Biochemist: The target is the ribonuclease VapC from Halobacteria: MFVDTNALFAYFYRGSSQHDEARVAIEAIGDGELPYNPLVTNQYVLDEVVTLLLSRADCRAAHEALETILNEPTFRVLDVSPGLVEHAIEQFRRYDDQAISLTDHVIAVQADERGIDHLFTYDGDFRTFGITVVPHSA

The starting nanobody is: QVQLVESGGGLVQAGDSLRLSCAASGRTLDIYRMGWFRQAPGKERERVASIDVVFGNTDYADSVKGRFTISRDNAKRTLYLQMNTLKPEDTAVYYCAAKDLKKNYYWGQGTQVTVSS

This is the structural model for those sequences.
Amino acid sequence: MFVDTNALFAYFYRGSSQHDEARVAIEAIGDGELPYNPLVTNQYVLDEVVTLLLSRADCRAAHEALETILNEPTFRVLDVSPGLVEHAIEQFRRYDDQAISLTDHVIAVQADERGIDHLFTYDGDFRTFGITVVPHSA
Amino acid sequence: QVQLVESGGGLVQAGDSLRLSCAASGRTLDIYRMGWFRQAPGKERERVASIDVVFGNTDYADSVKGRFTISRDNAKRTLYLQMNTLKPEDTAVYYCAAKDLKKNYYWGQGTQVTVSS
Repeated sequence: MFVDTNALFAYFYRGSSQHDEARVAIEAIGDGELPYNPLVTNQYVLDEVVTLLLSRADCRAAHEALETILNEPTFRVLDVSPGLVEHAIEQFRRYDDQAISLTDHVIAVQADERGIDHLFTYDGDFRTFGITVVPHSA
Repeated sequence: QVQLVESGGGLVQAGDSLRLSCAASGRTLDIYRMGWFRQAPGKERERVASIDVVFGNTDYADSVKGRFTISRDNAKRTLYLQMNTLKPEDTAVYYCAAKDLKKNYYWGQGTQVTVSS
């Protein structure tokens, strides 16, 4: 299952309104009690999460999140290749009437290329790409 | 501390329907799975149905597939078991259960379901 910036930020930031839900989900996945191990993300998401934690929390929280995402077997961080960025830019051009970030296009294209059909996020905008959004799939 | 209280059990005829309810209270933040179990006299407790409380994935015992439906209320504090096409072999005490991240189980007191032919 792919995981985006929004869900990872909820996991690492205790002040998030979704923190407790994200913690239960990610810990149960890491323990093998729920499906979708490992949680897949990419270098763009990693950059965004760490940057957001520096801004919204503190330096210690950001460094702890970086080390957790890079070293815990629960997470897998994929490379963002130039070819992937090119495909995401092509998709961004086709969705010219949507307020969807280039990073979100990268996630959607990469998930499709890897055959990953589920995305862990609290952002419903990803339904535009035909990916199954969890925990709120409806 | 999680507290679970079942209701909706009773005596019914074969072919009838019942809906069981389970009200959850207390500290529910660490609960990731809930379910229904049953125990007939002289038998071991068996799992009937489960639901993960994060993604909504369900699982059913083969003996109840297509007849029973597990669900949760939008408030996420009440678990339901809709039991259709009841058979005498469904007669048991039905227990609500919850599982936390430390793998502790919390159990209700149970509700009796009796299906007469």

Structural biologist: All structures and binding outcomes here are computed predictions, with no experimental measurement behind them.

Biochemist: Numbering each chain sequentially, without an antibody scheme, the first candidate is L29S in the binder's CDR1. Leu29 rests against the target's Asp20. What happens?

Structural biologist: Computed binding goes up, so this becomes the reference, the best design so far and the base for the next candidate. Ser29 only grazes the target's Asp20, Arg23 and Val24, but the binder's Val54 gains contact with Glu21, its Phe55 reaches Phe120, and its Asn57 hydrogen-bonds to Tyr36. A smaller side chain may let CDR2 settle closer.

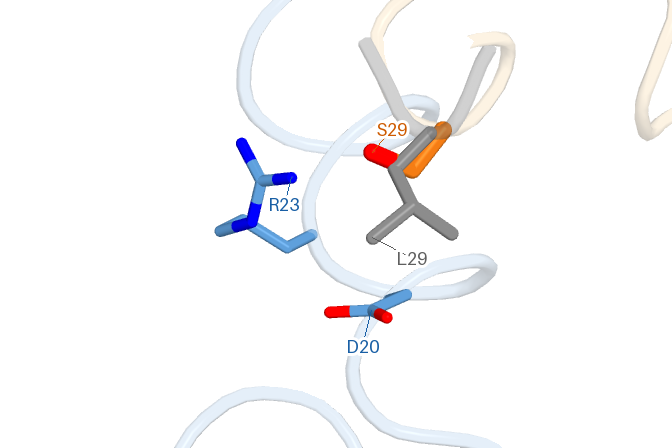
L29S near the target's Asp20 and Arg23, with the old side chain gray, the new one orange and target residues blue. Only one of the repeated predictions is pictured each time, with dashes for its possible hydrogen bonds; the text counts only contacts that most of the models share.

Biochemist: What about F55Y in CDR2? Phe55 touches the target's Met1, Ala25, Ile29, Leu34, Tyr36, Phe120 and Val134.

Structural biologist: Computed binding goes down sharply, and the nanobody has no reliable placement. This largely hydrophobic pocket probably cannot accommodate the added hydroxyl or satisfy its need for a hydrogen bond.

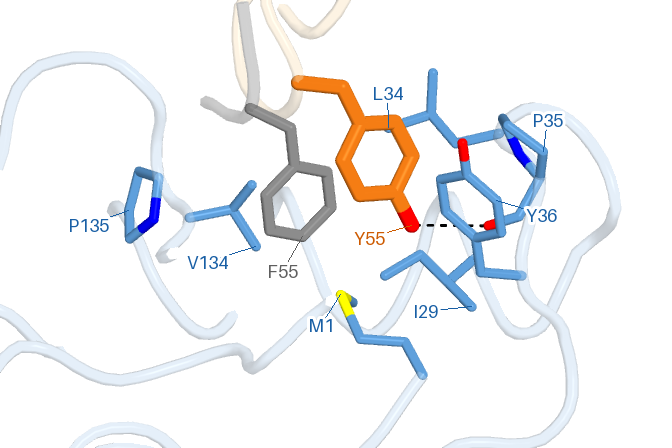
F55Y among the target's Met1, Ile29, Leu34, Tyr36 and Val134.

Biochemist: Next is V54N/L101N. Val54 contacts the target's Glu21 and Ala25, while Leu101 in CDR3 contacts its Val24, Glu27 and Ala28.

Structural biologist: Computed binding falls a long way, leaving no convincing docked arrangement. Both nonpolar side chains cover a target helix, where polar amides probably fit poorly, though their effects cannot be separated.

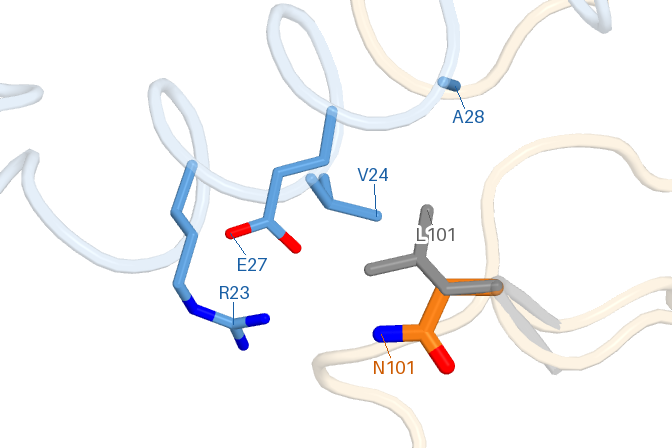
L101N laid onto the earlier design's pose, beside the target's Val24, Glu27 and Ala28.

Biochemist: And D52I/N57E? Both CDR2 residues hydrogen-bond to the target's Tyr36, and Asp52 also meets its Leu34.

Structural biologist: Computed binding goes up, and both substitutions enter the reference. Ile52 lies against Leu34, while Glu57 touches the target's Val134 and hydrogen-bonds to His136. The binder's Val54 gains contact with Val24, and its Phe55 loses Leu34 but forms a backbone-to-backbone hydrogen bond with His136. The binder's Arg33 loses its bond to the backbone of the target's Glu33. Either a nonpolar partner for Leu34 or a longer reach toward His136 could explain the gain.

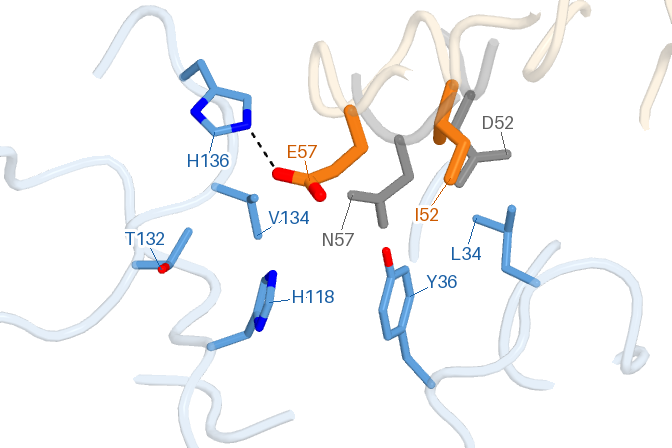
D52I/N57E with the target's Leu34, Tyr36, Val134 and His136.

Biochemist: How does Y32R/L101V fare? Tyr32 in CDR1 touches the target's Ala28, Glu33 and Leu34, hydrogen-bonding to Glu33, and Leu101 still covers the helix.

Structural biologist: There is a large drop in computed binding, and the complex cannot be modelled with confidence. Arginine might seem suited to Glu33, but losing the ring, shortening the leucine, or both probably removes important packing.

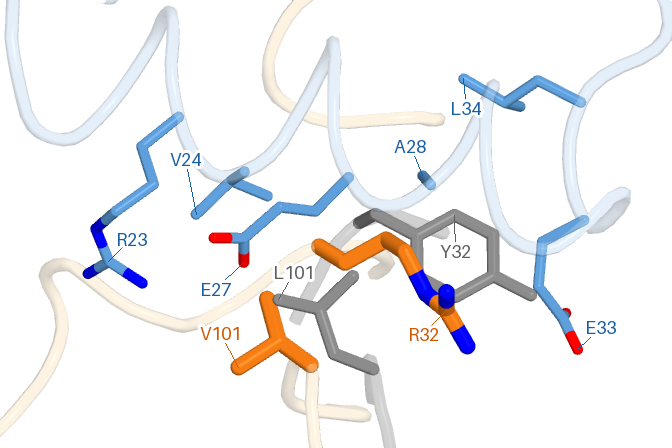
Y32R/L101V beside the target's Val24, Glu27, Ala28, Glu33 and Leu34.

Biochemist: Then E57Y, replacing the glutamate that touches the target's Val134 and bonds to His136?

Structural biologist: Computed binding goes down steeply. Tyr57 meets the target's Tyr36, His118 and Val134 and hydrogen-bonds to His118, but leaves His136. The new contacts apparently cannot make up for what glutamate provides.

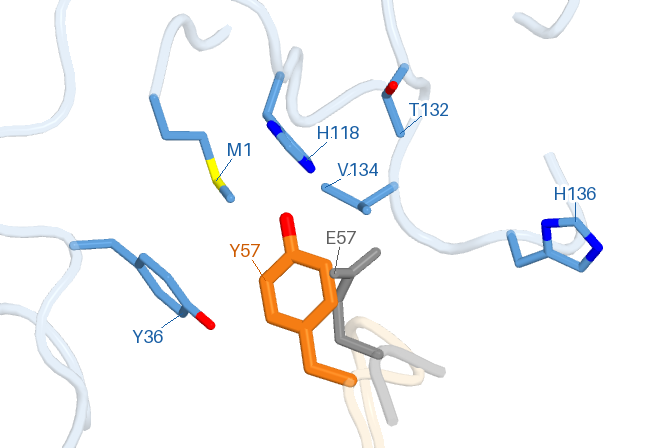
E57Y near the target's Tyr36, His118, Val134 and His136.

Biochemist: What does Y32D/E57D do? It changes the binder residues that hydrogen-bond to the target's Glu33 and His136.

Structural biologist: It sends computed binding far down. Asp32 puts a negative charge near Glu33, and Asp57 bonds to the target's Tyr36 instead of His136. The binder's Phe55 regains Leu34 but loses its backbone bond, and its Val54 loses Val24. Charge repulsion and shorter reach are both plausible causes.

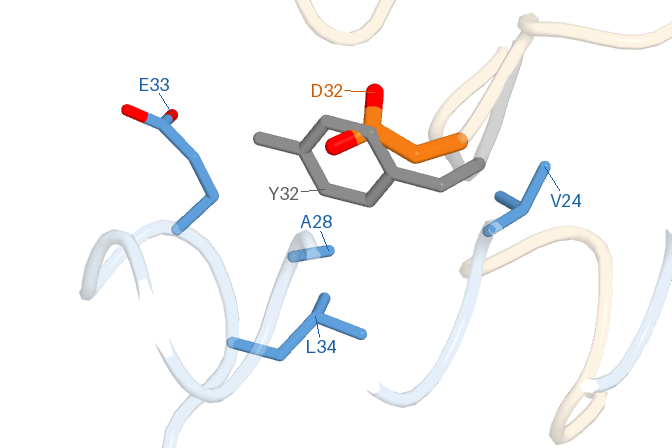
Y32D beside the target's Ala28, Glu33 and Leu34.

Biochemist: And G56N? Gly56 in CDR2 only brushes the target's His136.

Structural biologist: Computed binding rises, and Asn56 joins the reference. It sits against His136 and hydrogen-bonds to that residue's backbone, although the binder's Glu57 loses contact with Val134. The added bond probably helps secure the target's C-terminal tail.

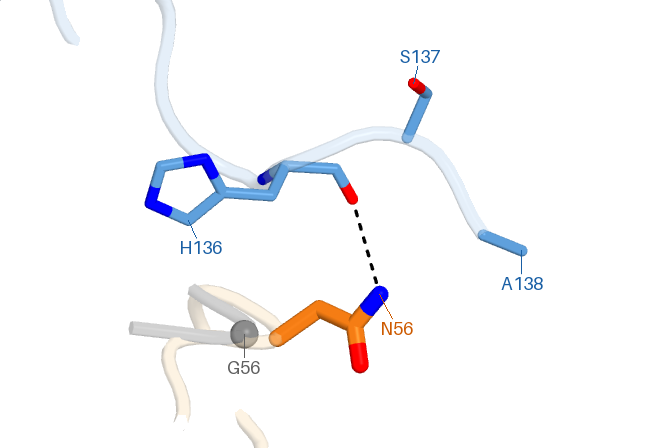
G56N alongside the target's His136, Ser137 and Ala138.

Biochemist: The next candidate is K102S/Y105E in CDR3. Neither Lys102 nor Tyr105 has a lasting contact with the target.

Structural biologist: Computed binding goes up, and the reference takes both. Neither new residue makes a steady contact either, so the contacts do not explain this gain.

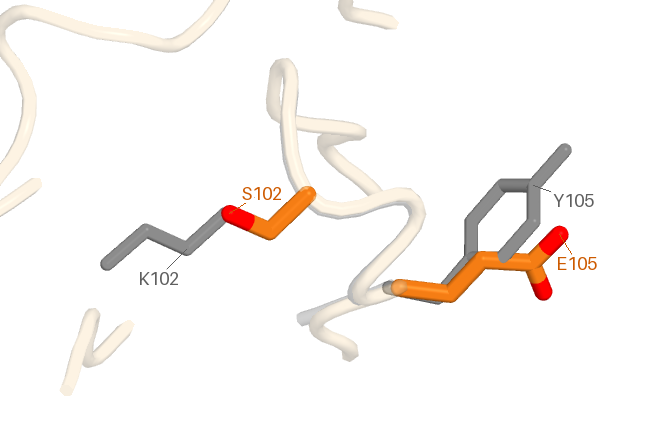
K102S/Y105E, with no target residue close enough to be drawn.

Biochemist: What about Y32E alone, replacing the ring that lies against the target's Ala28, Glu33 and Leu34?

Structural biologist: Computed binding drops heavily. Glu32 still touches Glu33, but the hydrogen bond and other contacts disappear, while the binder's Arg33 regains its bond to Glu33's backbone. Like-charge repulsion probably compounds the loss of the ring.

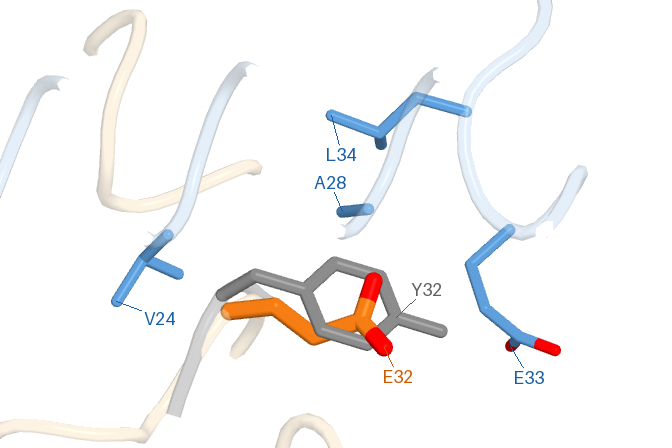
Y32E near the target's Ala28, Glu33 and Leu34.

Biochemist: And F55N? Phe55 now contacts the target's Met1, Ala25, Ile29, Tyr36, Phe120, Val134 and Pro135, with its backbone bonded to His136.

Structural biologist: Down goes computed binding, by a wide margin, and no dependable pose emerges. A small polar amide presumably leaves much of the hydrophobic pocket empty.

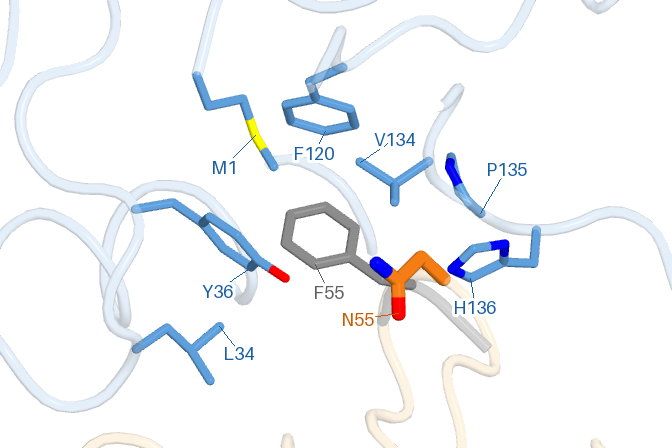
F55N laid onto the earlier design's pose, among the target's Met1, Tyr36, Phe120 and Val134.

Biochemist: How about E57L? In the current reference, Glu57 hydrogen-bonds to the target's Tyr36 and leans on His136.

Structural biologist: Computed binding goes down. Leu57 touches the target's Val134 and His136, but its side chain cannot hydrogen-bond, which suggests that nonpolar contact alone is worth less here.

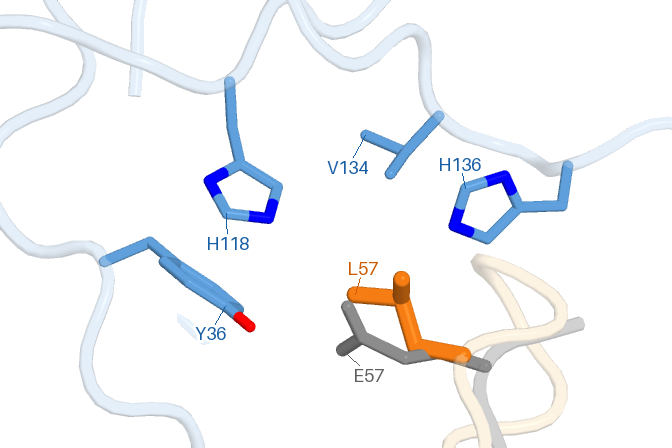
E57L beside the target's Tyr36, Val134 and His136.

Biochemist: Next comes R33N/V53H. The binder's Arg33 lightly touches the target's Glu33 and Leu34, and Val53 in CDR2 just reaches the target's Glu21.

Structural biologist: Computed binding falls sharply. Neither replacement holds a steady contact, and the binder's Lys99 loses its salt bridge to Glu33. One or both original residues may help position the loops despite making little direct contact.

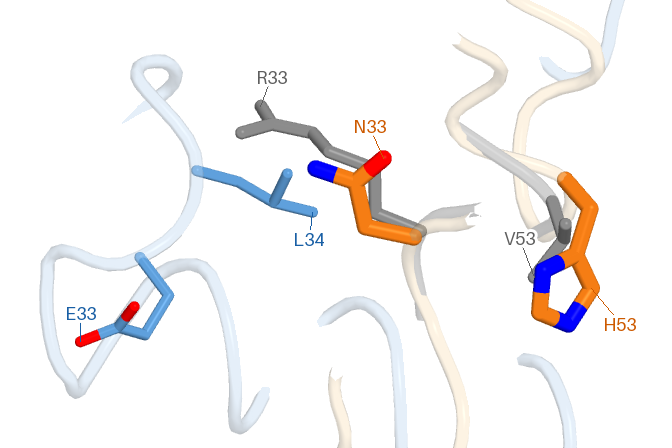
R33N/V53H with the target's Glu33 and Leu34.

Biochemist: What happens with F55K, at the ring surrounded by the target's Met1, Ile29, Tyr36 and their neighbors?

Structural biologist: Computed binding goes far down, and the nanobody's position becomes uncertain. Lysine has a long nonpolar stem, but burying its charge is probably costly, and it lacks the ring's shape.

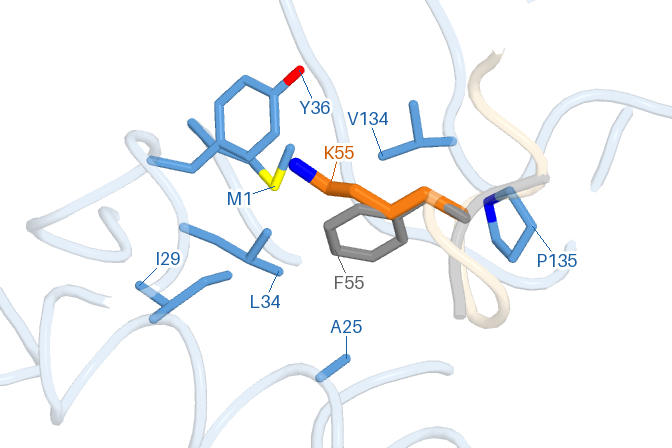
F55K laid onto the earlier design's pose, among the target's Met1, Ile29, Tyr36 and Val134.

Biochemist: And R33Q/I52Y? Arg33 skims the target's Glu33 and Leu34, while Ile52 rests on Leu34.

Structural biologist: The pair brings computed binding down substantially. Gln33 has no stable contact, and Tyr52 keeps Leu34, which the binder's Phe55 gains and its Tyr32 loses. Both Phe55 and Asn56 lose their bonds to the backbone of the target's His136. The larger ring may displace CDR2, but Arg33 is also replaced in the earlier R33N/V53H drop and could matter too.

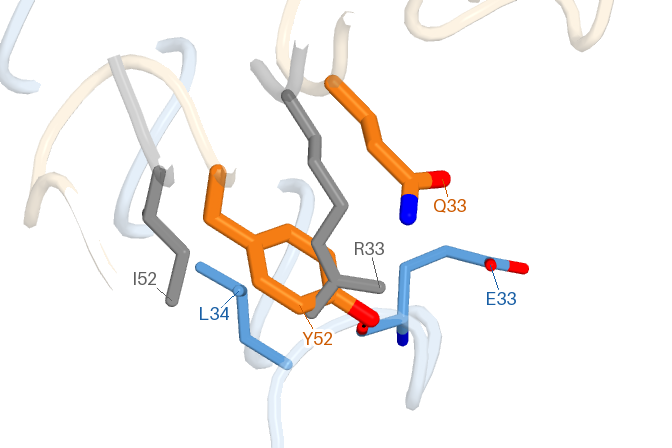
R33Q/I52Y near the target's Glu33 and Leu34.

Biochemist: What of N56W? Asn56 touches the target's His136 and bonds to its backbone.

Structural biologist: Computed binding declines. Trp56 lies against the target's His136 and Ser137 without the hydrogen bond, so that bond seems more useful than a broader surface.

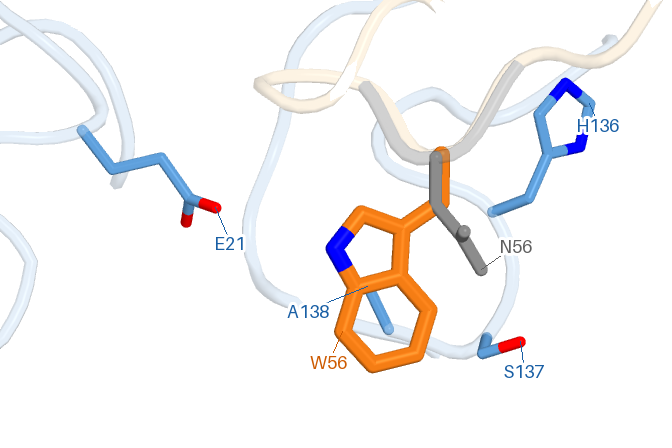
N56W alongside the target's His136, Ser137 and Ala138.

Biochemist: And E57Y on this reference, where Glu57 bonds to the target's Tyr36 and touches His136?

Structural biologist: Computed binding again goes down steeply. Tyr57 now contacts only His136. Tyrosine fares poorly in both backgrounds despite different contacts, suggesting that the site prefers glutamate's flexibility or charge.

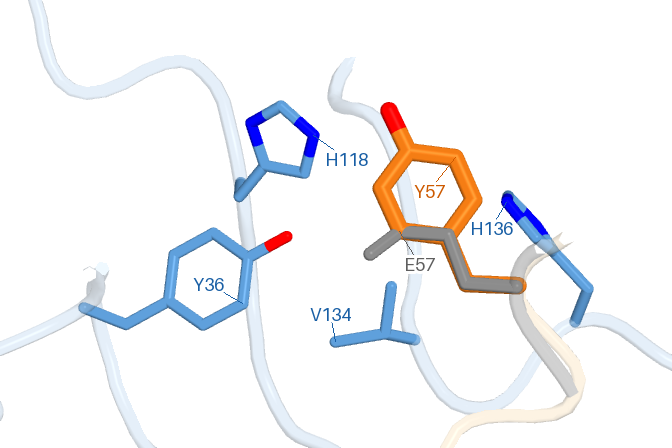
E57Y with the target's Tyr36, His118, Val134 and His136.

Biochemist: Which design is best overall?

Structural biologist: The one carrying L29S/D52I/G56N/N57E/K102S/Y105E. Its computed binding is far above the starting design's, and its interface is confidently predicted.

Its sequence is: QVQLVESGGGLVQAGDSLRLSCAASGRTSDIYRMGWFRQAPGKERERVASIIVVFNETDYADSVKGRFTISRDNAKRTLYLQMNTLKPEDTAVYYCAAKDLSKNEYWGQGTQVTVSS

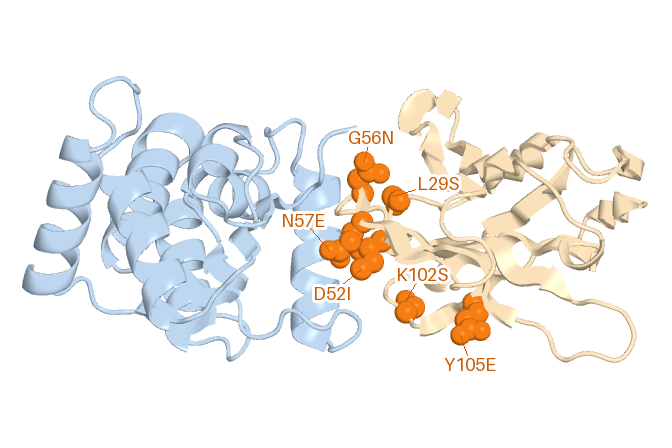
The whole final complex, with the target pale blue, the binder pale orange and side chains that differ from the start as orange spheres.

Biochemist: So what does this target want from a binder?

Structural biologist: The predictions favor phenylalanine at binder position 55, filling the pocket around the target's Met1, Ile29, Tyr36, Phe120 and Val134. Nonpolar binder residues extend that patch, with Val54 and Leu101 on the helix and Ile52 against Leu34, although their evidence comes from paired substitutions.

Around it, they favor specific polar partners. The binder's Tyr32 supplies an aromatic surface and a hydrogen bond to the target's Glu33, which also forms salt bridges with the binder's Lys99 and Lys103. The binder's Asn56 bonds to the backbone of His136, its Glu57 bonds to Tyr36, and its Asp30 pairs with Arg23. Serine is preferred to leucine at binder position 29, and Ser102 and Glu105 help as a pair for unclear reasons.

On the binder, the predictions argue against a hydroxyl, amide or charge at 55, negative charge at 32, tryptophan at 56, and leucine or tyrosine at 57. They also suggest caution in changing Arg33 or Val53, or in enlarging Ile52.